Designing a minibinder against a DUF4267 domain-containing protein from Actinomycetes

Target, a DUF4267 domain-containing protein: MERALEVAAGGRVVWGALALAAPGLNLKLAGMSNQDAPELRYLIRVFGSRAIALGLGYLASDPAARRRWRKLCLMVDACDTAAGITHLIRGDVPRATAAGLATITGAYTVLDILALRPTPPETGR
Starting binder, 85 residues: DDDVRRIEKVAAAMVLSAFEDRLSDGGGSLDDDKDAVRIVIGYYAAALPYPSEPEARLVRRLLRRLDDADSDDEVVAVYRELLAA

Predicted structure:
Amino acid sequence: MERALEVAAGGRVVWGALALAAPGLNLKLAGMSNQDAPELRYLIRVFGSRAIALGLGYLASDPAARRRWRKLCLMVDACDTAAGITHLIRGDVPRATAAGLATITGAYTVLDILALRPTPPETGR
Amino acid sequence: DDDVRRIEKVAAAMVLSAFEDRLSDGGGSLDDDKDAVRIVIGYYAAALPYPSEPEARLVRRLLRRLDDADSDDEVVAVYRELLAA
């Protein structure tokens, strides 16, 4: 569990750094090159800095503090996932983009939920 | 944990509001609505590493109902049933 959480945090930092440094690449990967606008690139950069802060905050924290950072990650990931699902329902962004991003952030959300549950780690133990 | 439940309720409210707005506007696609609810059911199931028998039956039943749904009203009904669980 802890190794998966550390990898996820590292992946968040890498993704955030890409968004901060190269927002046009994020648009290309999402198939949204035709929607490339300075306003959108600005917001992607702002997202990137927040993603870096979340990942580094988790990685730099003592084990006792990591639960608090995990709750912050859950808040961000769950709301990002809900936003993706919302836009999938509204049909105002490309379907593959909304579904794909919601899947990625949803996977992070599930990981956050599993990490925060106080239940036994697995059956049989 | 109360914080986890509060966050889940906020996320569910966002999605439900989108359904309510879409029904009032009358636009959109049944396939998109099904995809959205299928994704949410998948998240519910993935968050249950040790599902009880009722939970496992609920997931299978909801996925079957979703696949068979012919209207947005039925799709929203499936989502509301999941939230009530």

The site on the target is mostly helical and mostly oily. One stretch offers L74, M75, A78, C79, A82, I85, L88 and I89; another offers A99, A102, T103, G106, V110 and I113. Basic residues R67, K71 and R95 add positive charge, and a loop from R117 to P121 completes the site. Each round tested swaps on the parent, meaning the best design so far. The structures and the changes in binding are all computer predictions; nothing here was measured.

1. Round 1 made three swaps near the binder's start: D1→E in the leading loop, and D3→G and I7→K in helix 1. The parent's predicted pose was too uncertain to assign contacts to any of them. The trio was predicted to weaken binding, so the parent stayed. The new pose was equally unclear, so contacts cannot explain the result. One possibility is that lysine's charge suited position 7 less well than oily isoleucine.

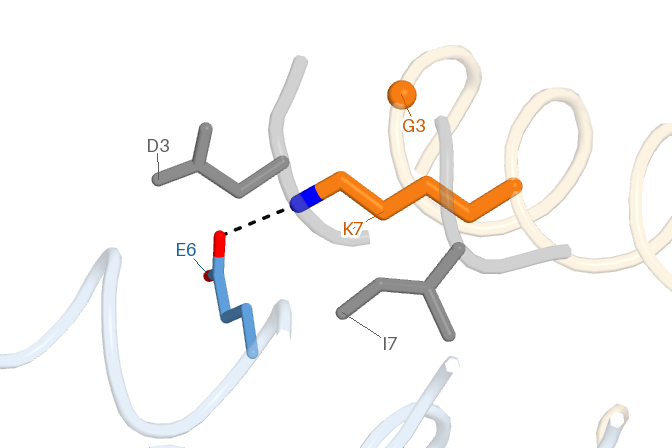
Close-up of I7→K and D3→G, with the old binder laid onto the new pose: old side chains gray, new ones orange, target residue E6 blue. The close-ups each come from a single predicted structure, whose polar contacts are dashed; the discussion ignores those that don't recur across predictions.

2. Round 2 stayed in helix 1 with E8→P, F19→E and D21→N. Again, the parent had no reliable contacts to report. This version underperformed in silico and was dropped. Its pose was no clearer. Proline tends to disrupt helices, which may have hurt at position 8, but the three swaps cannot be separated.

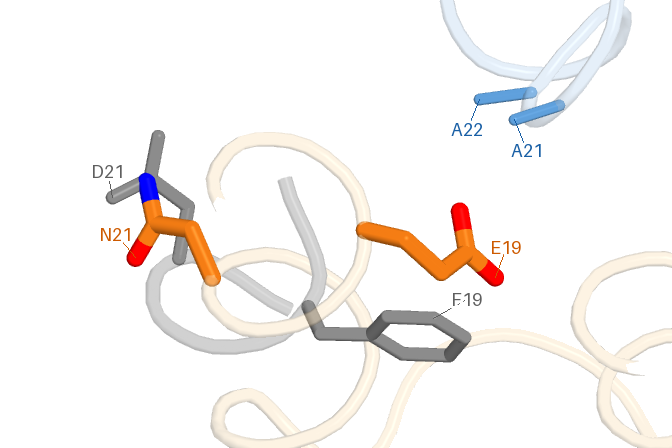
Close-up of F19→E and D21→N, with the old binder laid onto the new pose and target residues A21 and A22 shown.

3. Round 3 returned to two helix 1 positions with D3→E and I7→A. D3→E kept the negative charge and added length; I7→A cut a large oily side chain down to a methyl group. The pair was expected to be a weaker binder, and the parent held. With no dependable pose before or after, the contacts offer no explanation.

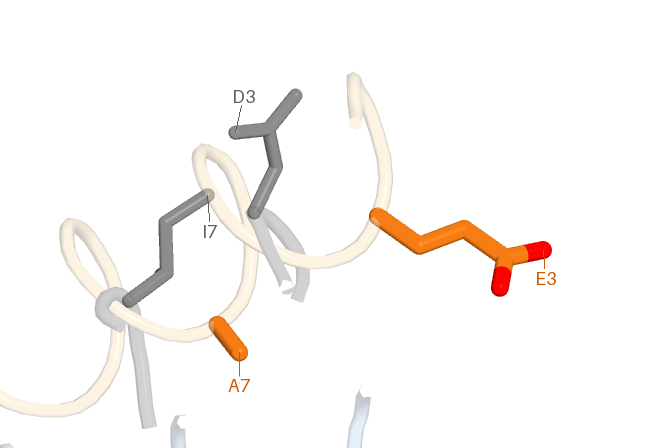
Close-up of I7→A and D3→E, with the old binder laid onto the new pose.

4. Round 4 paired D32→N in helix 2 with D73→R in helix 4, both still without readable contacts in the parent. The pair was predicted to strengthen binding, and both swaps were carried forward. The pose now became readable. The N32 side chain hydrogen-bonded to the backbone of the target's L88 and packed against L88 itself, while R73 made no steady contact. A neutral amide may fit here more easily than a charged acid, though the two swaps were not tested apart.

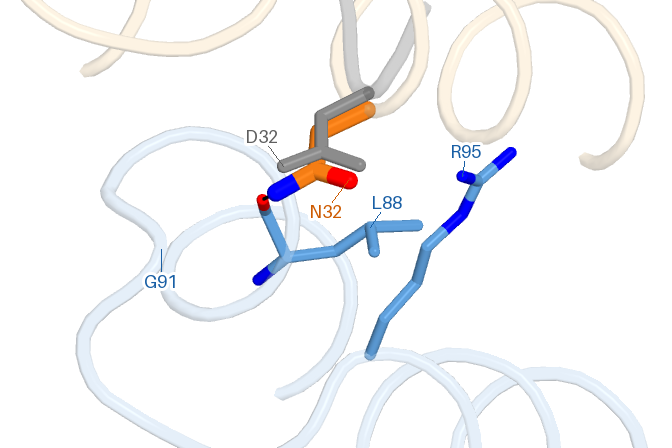
Close-up of D32→N with target residues L88, G91 and R95.

5. Round 5 tried G27→R in a loop and A47→F in helix 2. G27 had no steady target contact; A47 made a hydrogen bond to R117 through its own backbone. The result was predicted to destabilize the complex badly, and the parent stayed. The pose became unreliable, so the contacts don't show which swap did the harm.

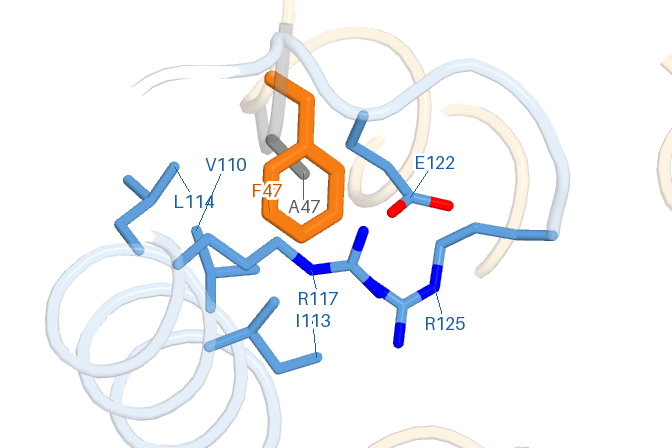
Close-up of A47→F with target residues V110, I113, L114, R117, E122 and R125.

6. Round 6 swapped A18→G in helix 1 and I39→Q in helix 2. A18 had packed against T86 and I89, and I39 against I85 and A99. Predicted affinity was essentially unchanged, so the parent was kept. G18 left only a faint contact. Q39 held both of its neighbors and added a side-chain hydrogen bond to the backbone of A99. Elsewhere, the binder's P49 gained L114 while Y43 lost its bond to the backbone of T103. These gains and losses may have roughly cancelled.

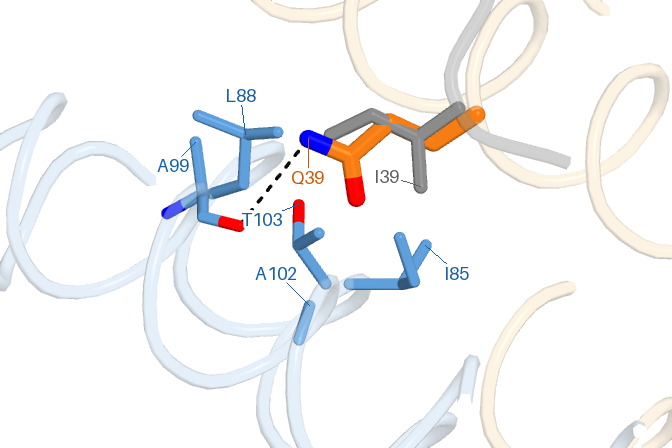
Close-up of I39→Q with target residues I85, L88, A99, A102 and T103.

7. Round 7 combined F19→Y in helix 1 with N32→T and V40→T in helix 2. F19 had packed on I89, N32 had bonded to and packed on L88, and V40 had only grazed I85. The trio was expected to reduce affinity sharply and was rejected. No trustworthy pose remained. Threonine is shorter than asparagine and lacks its amide, so it may not have replaced the contact with L88, but the blame is shared.

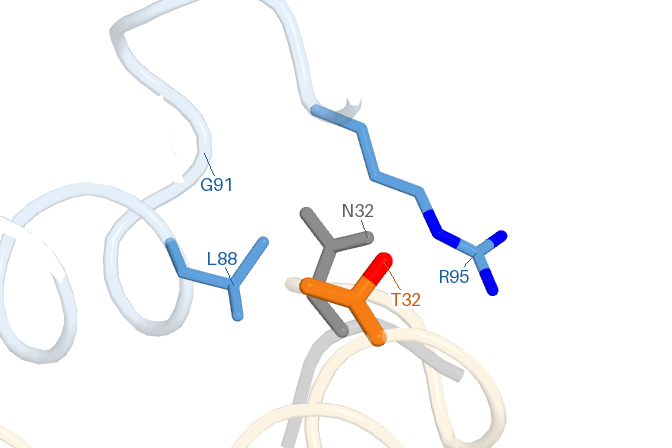
Close-up of N32→T with target residues L88, G91 and R95.

8. Round 8 brought V15→L and F19→V in helix 1, plus N32→F in helix 2. V15 had packed on A82 and I85; F19 and N32 had the same roles as before, against I89 and L88. This design was predicted to be a much weaker binder, and the parent stood. Its pose was also unreliable. Phenylalanine's side chain cannot form the hydrogen bond that N32 made, a plausible part of the loss.

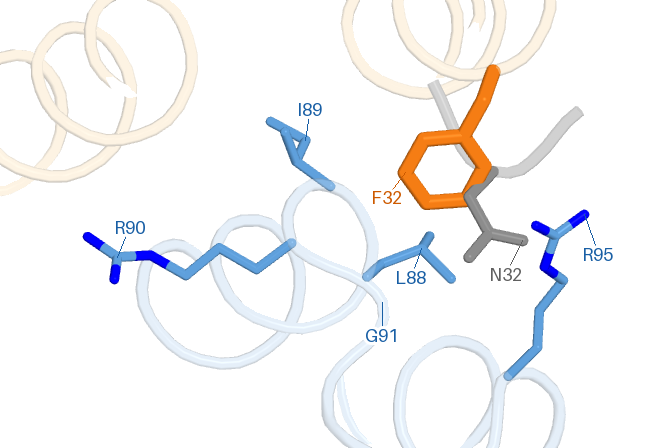
Close-up of N32→F with target residues L88, I89, R90, G91 and R95.

9. Round 9 put larger or more flexible side chains in helix 2: A36→W and I39→M. A36 had packed on L88 and I89, I39 on I85 and A99. The computed outcome was about level with the parent, which stayed. W36 reached I85 and I89 but gave up L88, while M39 kept only A99. A18 lost I89, and Y43 lost its bond to the backbone of T103. More bulk seemingly rearranged the contacts without adding a net benefit.

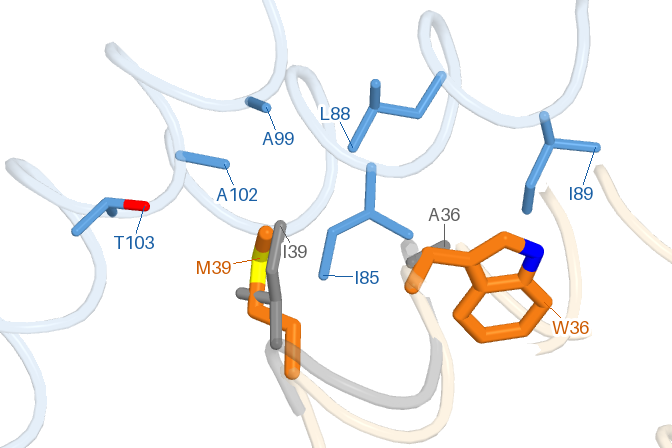
Close-up of A36→W and I39→M with target residues I85, L88, I89, A99, A102 and T103.

10. Round 10 made two more helix 2 swaps, D35→E and Y43→I. D35 had formed a salt bridge with R95. Y43 had packed on T81, G106 and V110, with side-chain hydrogen bonds to the backbone of A102 and T103. Together the swaps outperformed the parent in silico and were carried forward. E35 kept the salt bridge and added packing on L88 and A99, probably helped by its longer side chain. I43 lost the hydrogen bonds and T81 but kept G106 and V110.

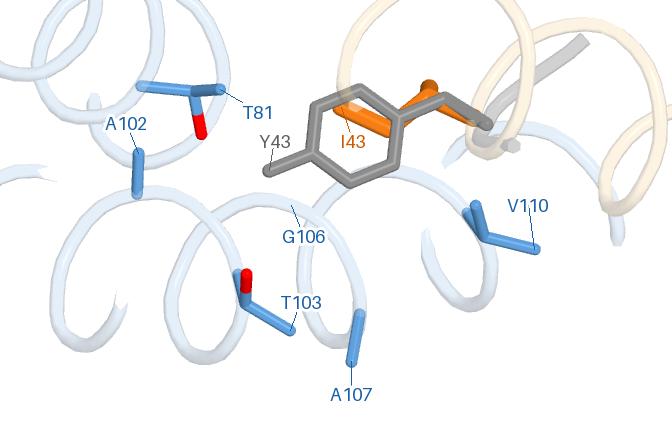
Close-up of Y43→I with target residues T81, A102, T103, G106, A107 and V110.

11. Round 11 joined A11→S in helix 1 to E35→S and I39→Y in helix 2. A11 had packed on A78, E35 had bridged to R95 and packed on L88 and A99, and I39 had covered I85 and A99. The set was predicted to weaken binding severely; the parent remained. S11 still met A78, and Y39 gained A102 and T103, including hydrogen bonds to their backbone. S35, however, has no charge and made only a hydrogen bond to R95, a likely contributor to the loss.

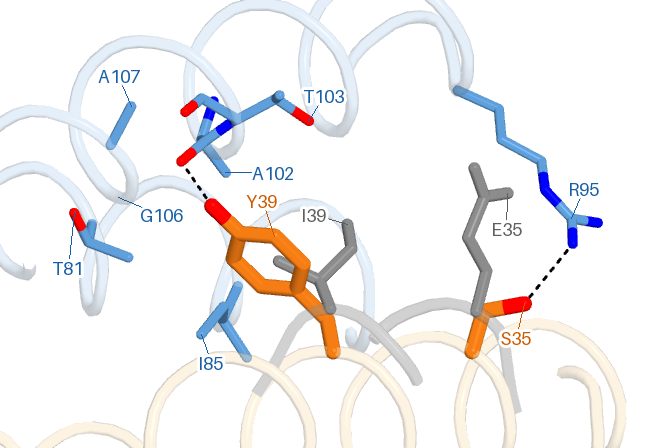
Close-up of I39→Y and E35→S with target residues T81, I85, R95, A102, T103, G106 and A107.

12. Round 12 introduced three aromatics: V4→F in helix 1, and N32→W and A47→Y in helix 2. V4 had packed on L74; N32 had bonded to and packed on L88; A47 had packed on I113 and made a backbone hydrogen bond to R117. The design was expected to be a far weaker binder and was dropped. F4 moved to K71 and M75, while W32 spread over L88, R95, A96 and A99 without N32's hydrogen bond. Y47 kept I113, but D1 lost its salt bridges with R67 and K71. Those lost polar and charged contacts may have outweighed the added packing.

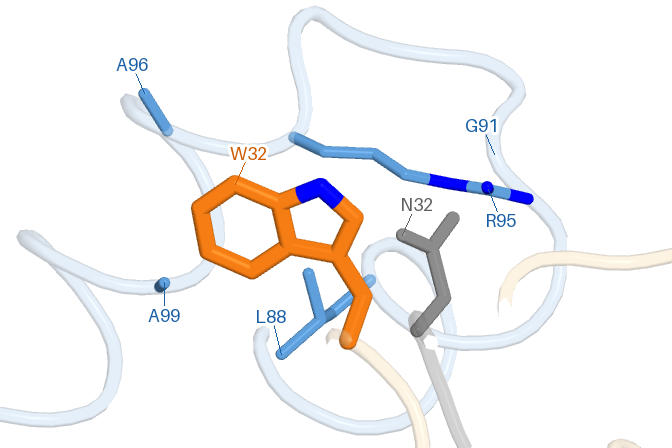
Close-up of N32→W with target residues L88, G91, R95, A96 and A99.

13. Round 13 tested R22→P near the end of helix 1 and D31→Y at the start of helix 2. R22 had packed on I89 and hydrogen-bonded through its side chain to I89's backbone; D31 had barely met R95. The pair was predicted to destabilize the complex strongly, and the parent was retained. The pose was no longer dependable. Proline's side chain cannot make R22's hydrogen bond, which probably contributed.

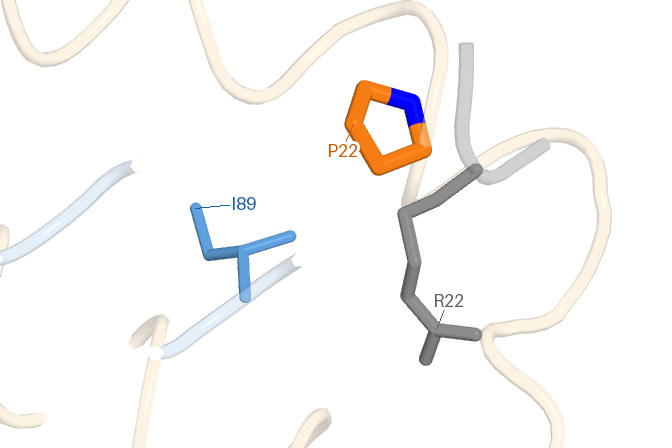
Close-up of R22→P, with the variant laid onto the earlier design's pose and target residue I89 shown.

14. Round 14 swapped V10→L and F19→L in helix 1, and V40→A in helix 2. V10 had lightly touched C79, F19 had packed on I89, and V40 had packed on I85. This combination was predicted to stabilize the complex, and all three swaps joined the parent. L10 now packed on M75 and C79, L19 kept I89, and A40 lost its steady contact. Leucine's extra length at position 10 is the likeliest gain visible in the contacts.

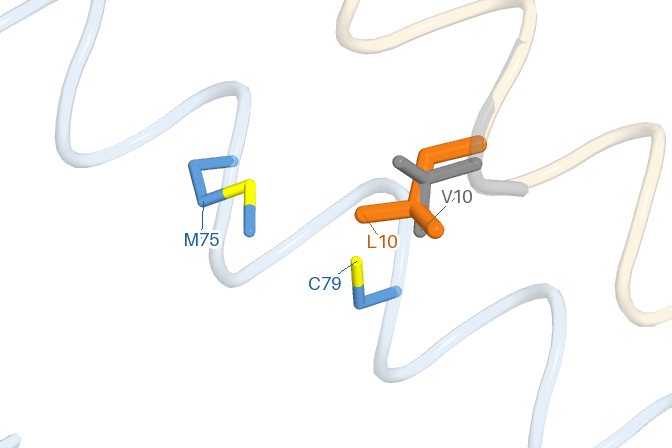
Close-up of V10→L with target residues M75 and C79.

15. Round 15 tried V15→L in helix 1, E35→S in helix 2 and L48→D in the following loop. V15 had packed on A82 and I85, E35 had bridged to R95 and packed on L88, and L48 had brushed R117. The trio underperformed by a wide margin in silico, so the parent held. L15 lost A82, S35 kept only a hydrogen bond to R95, and D48 found no steady partner. L10, A18 and A36 each lost a contact too. Losing the charge at position 35 is again a reasonable suspect, not an isolated cause.

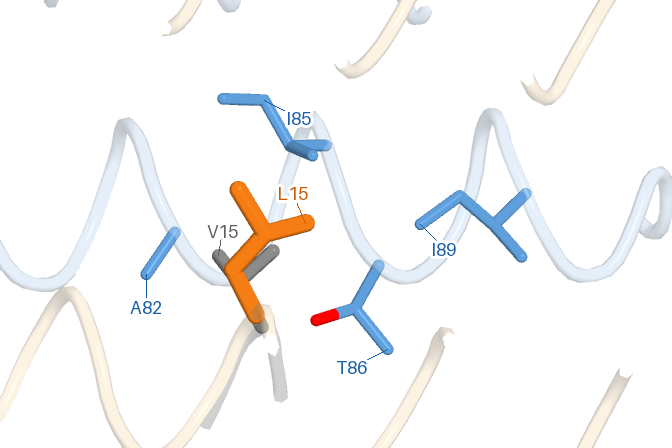
Close-up of V15→L with target residues A82, I85, T86 and I89.

16. Round 16 placed lysines at both ends of the contact surface, with V4→K in helix 1 and A46→K in helix 2, alongside I39→V. V4 had packed on L74 and L116, A46 on V110, and I39 on I85 and A99. Affinity was expected to fall, and the parent stayed. K4 kept its partners and added I113, K46 kept V110, and V39 lost A99. Contact was largely preserved, so the cost may lie in setting charged groups against oily residues.

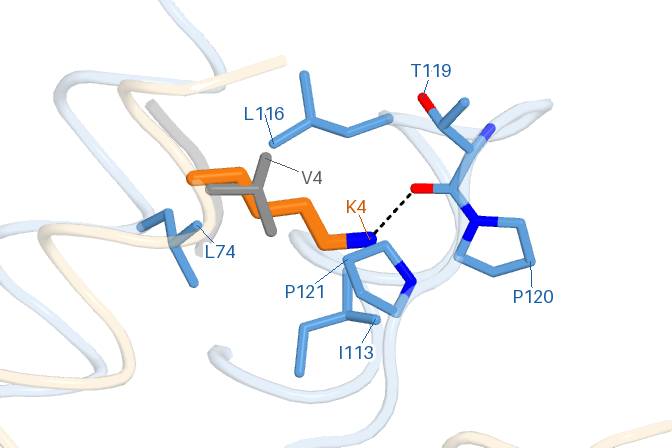
Close-up of V4→K with target residues L74, I113, L116, T119, P120 and P121.

17. Round 17 brought in three phenylalanines: A11→F in helix 1, and D33→F and A47→F in helix 2. A11 had packed on A78, D33 had only skimmed I89, and A47 had packed on I113 with a backbone hydrogen bond to R117. The trio was predicted to strengthen binding and became the new parent. F11 covered A78, T81, A82 and I85; F33 packed on I89; F47 packed on L74 and I113. Larger oily surfaces against oily neighbors probably helped. A47→F had failed alongside G27→R in round 5, so its own effect remains unsettled.

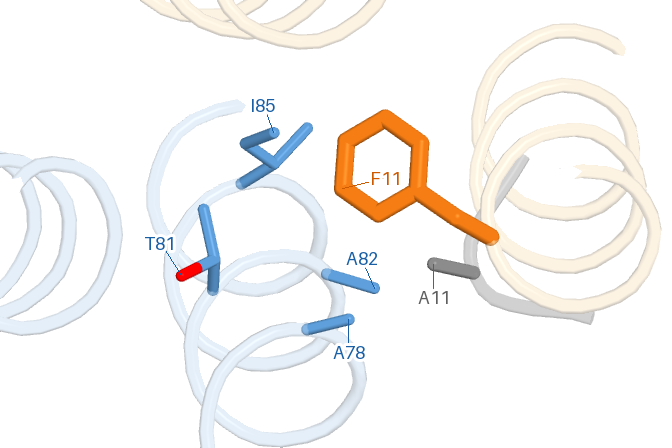
Close-up of A11→F with target residues A78, T81, A82 and I85.

18. Round 18 made A45→E in helix 2 and L48→W in the loop after it. A45 had barely touched R117, while L48 had hydrogen-bonded to R117 through its backbone. The pair was expected to be a weaker binder, and the parent was kept. E45 had no steady contact, so its charge found no partner, and W48 only grazed R117. E35 regained a salt bridge with R95, but A36 lost I85.

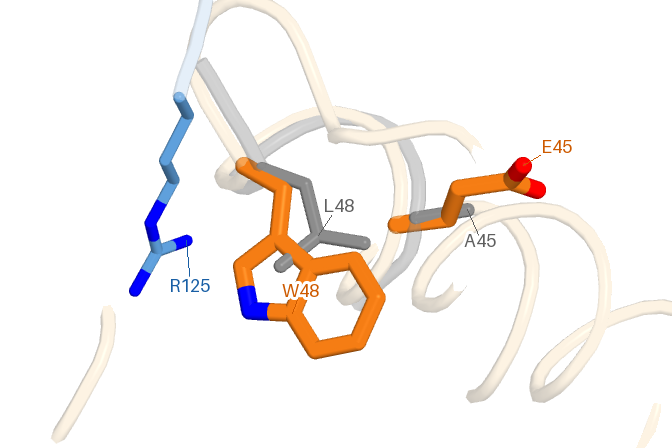
Close-up of L48→W and A45→E with target residue R125.

The best design overall was therefore the one from round 17, predicted to bind far more strongly than the start.

Final binder: DDDVRRIEKLFAAMVLSALEDRLSDGGGSLDNFKEAVRIAIGIYAAFLPYPSEPEARLVRRLLRRLDDADSDREVVAVYRELLAA

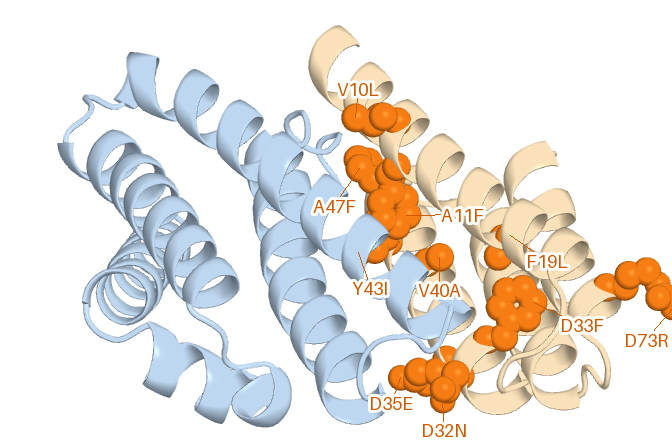
The whole final complex, with the target pale blue, the binder pale orange, and side chains that differ from the start as orange spheres.

What does this target want from a binder? The predictions favor an oily face on helix 1: V4 against L74 and L116, I7 against L74 and M75, L10 against M75 and C79, and F11, M14 and V15 along A78 to I85. Helix 2 adds F33, A36, I39, I43 and F47, reaching I89, I85, T81, G106 and I113. Size must match the place. Phenylalanine at 11 came with a gain, whereas leucine at 15 appeared only in losing sets, and position 39 tolerated glutamine or methionine without improving.

Polar positions need more specific side chains. Asparagine at 32 is favored beside L88 and R95; threonine, phenylalanine and tryptophan there all came with large predicted losses. An acid suits position 35 near R95, and serine fared badly there twice, always in company. R22 is worth keeping for I89's backbone, as are D1 and D3 for the positive charge of K71, which D1 shares with R67. Near R117, the backbones of A46 and L48 do the bonding, and Y50 covers the proline-rich loop.

The predictions advise against proline within the helices, lysine facing the oily patches, and bulk added where it displaces an existing polar contact. Most swaps were tested in groups, so these are preferences to test singly, not settled rules.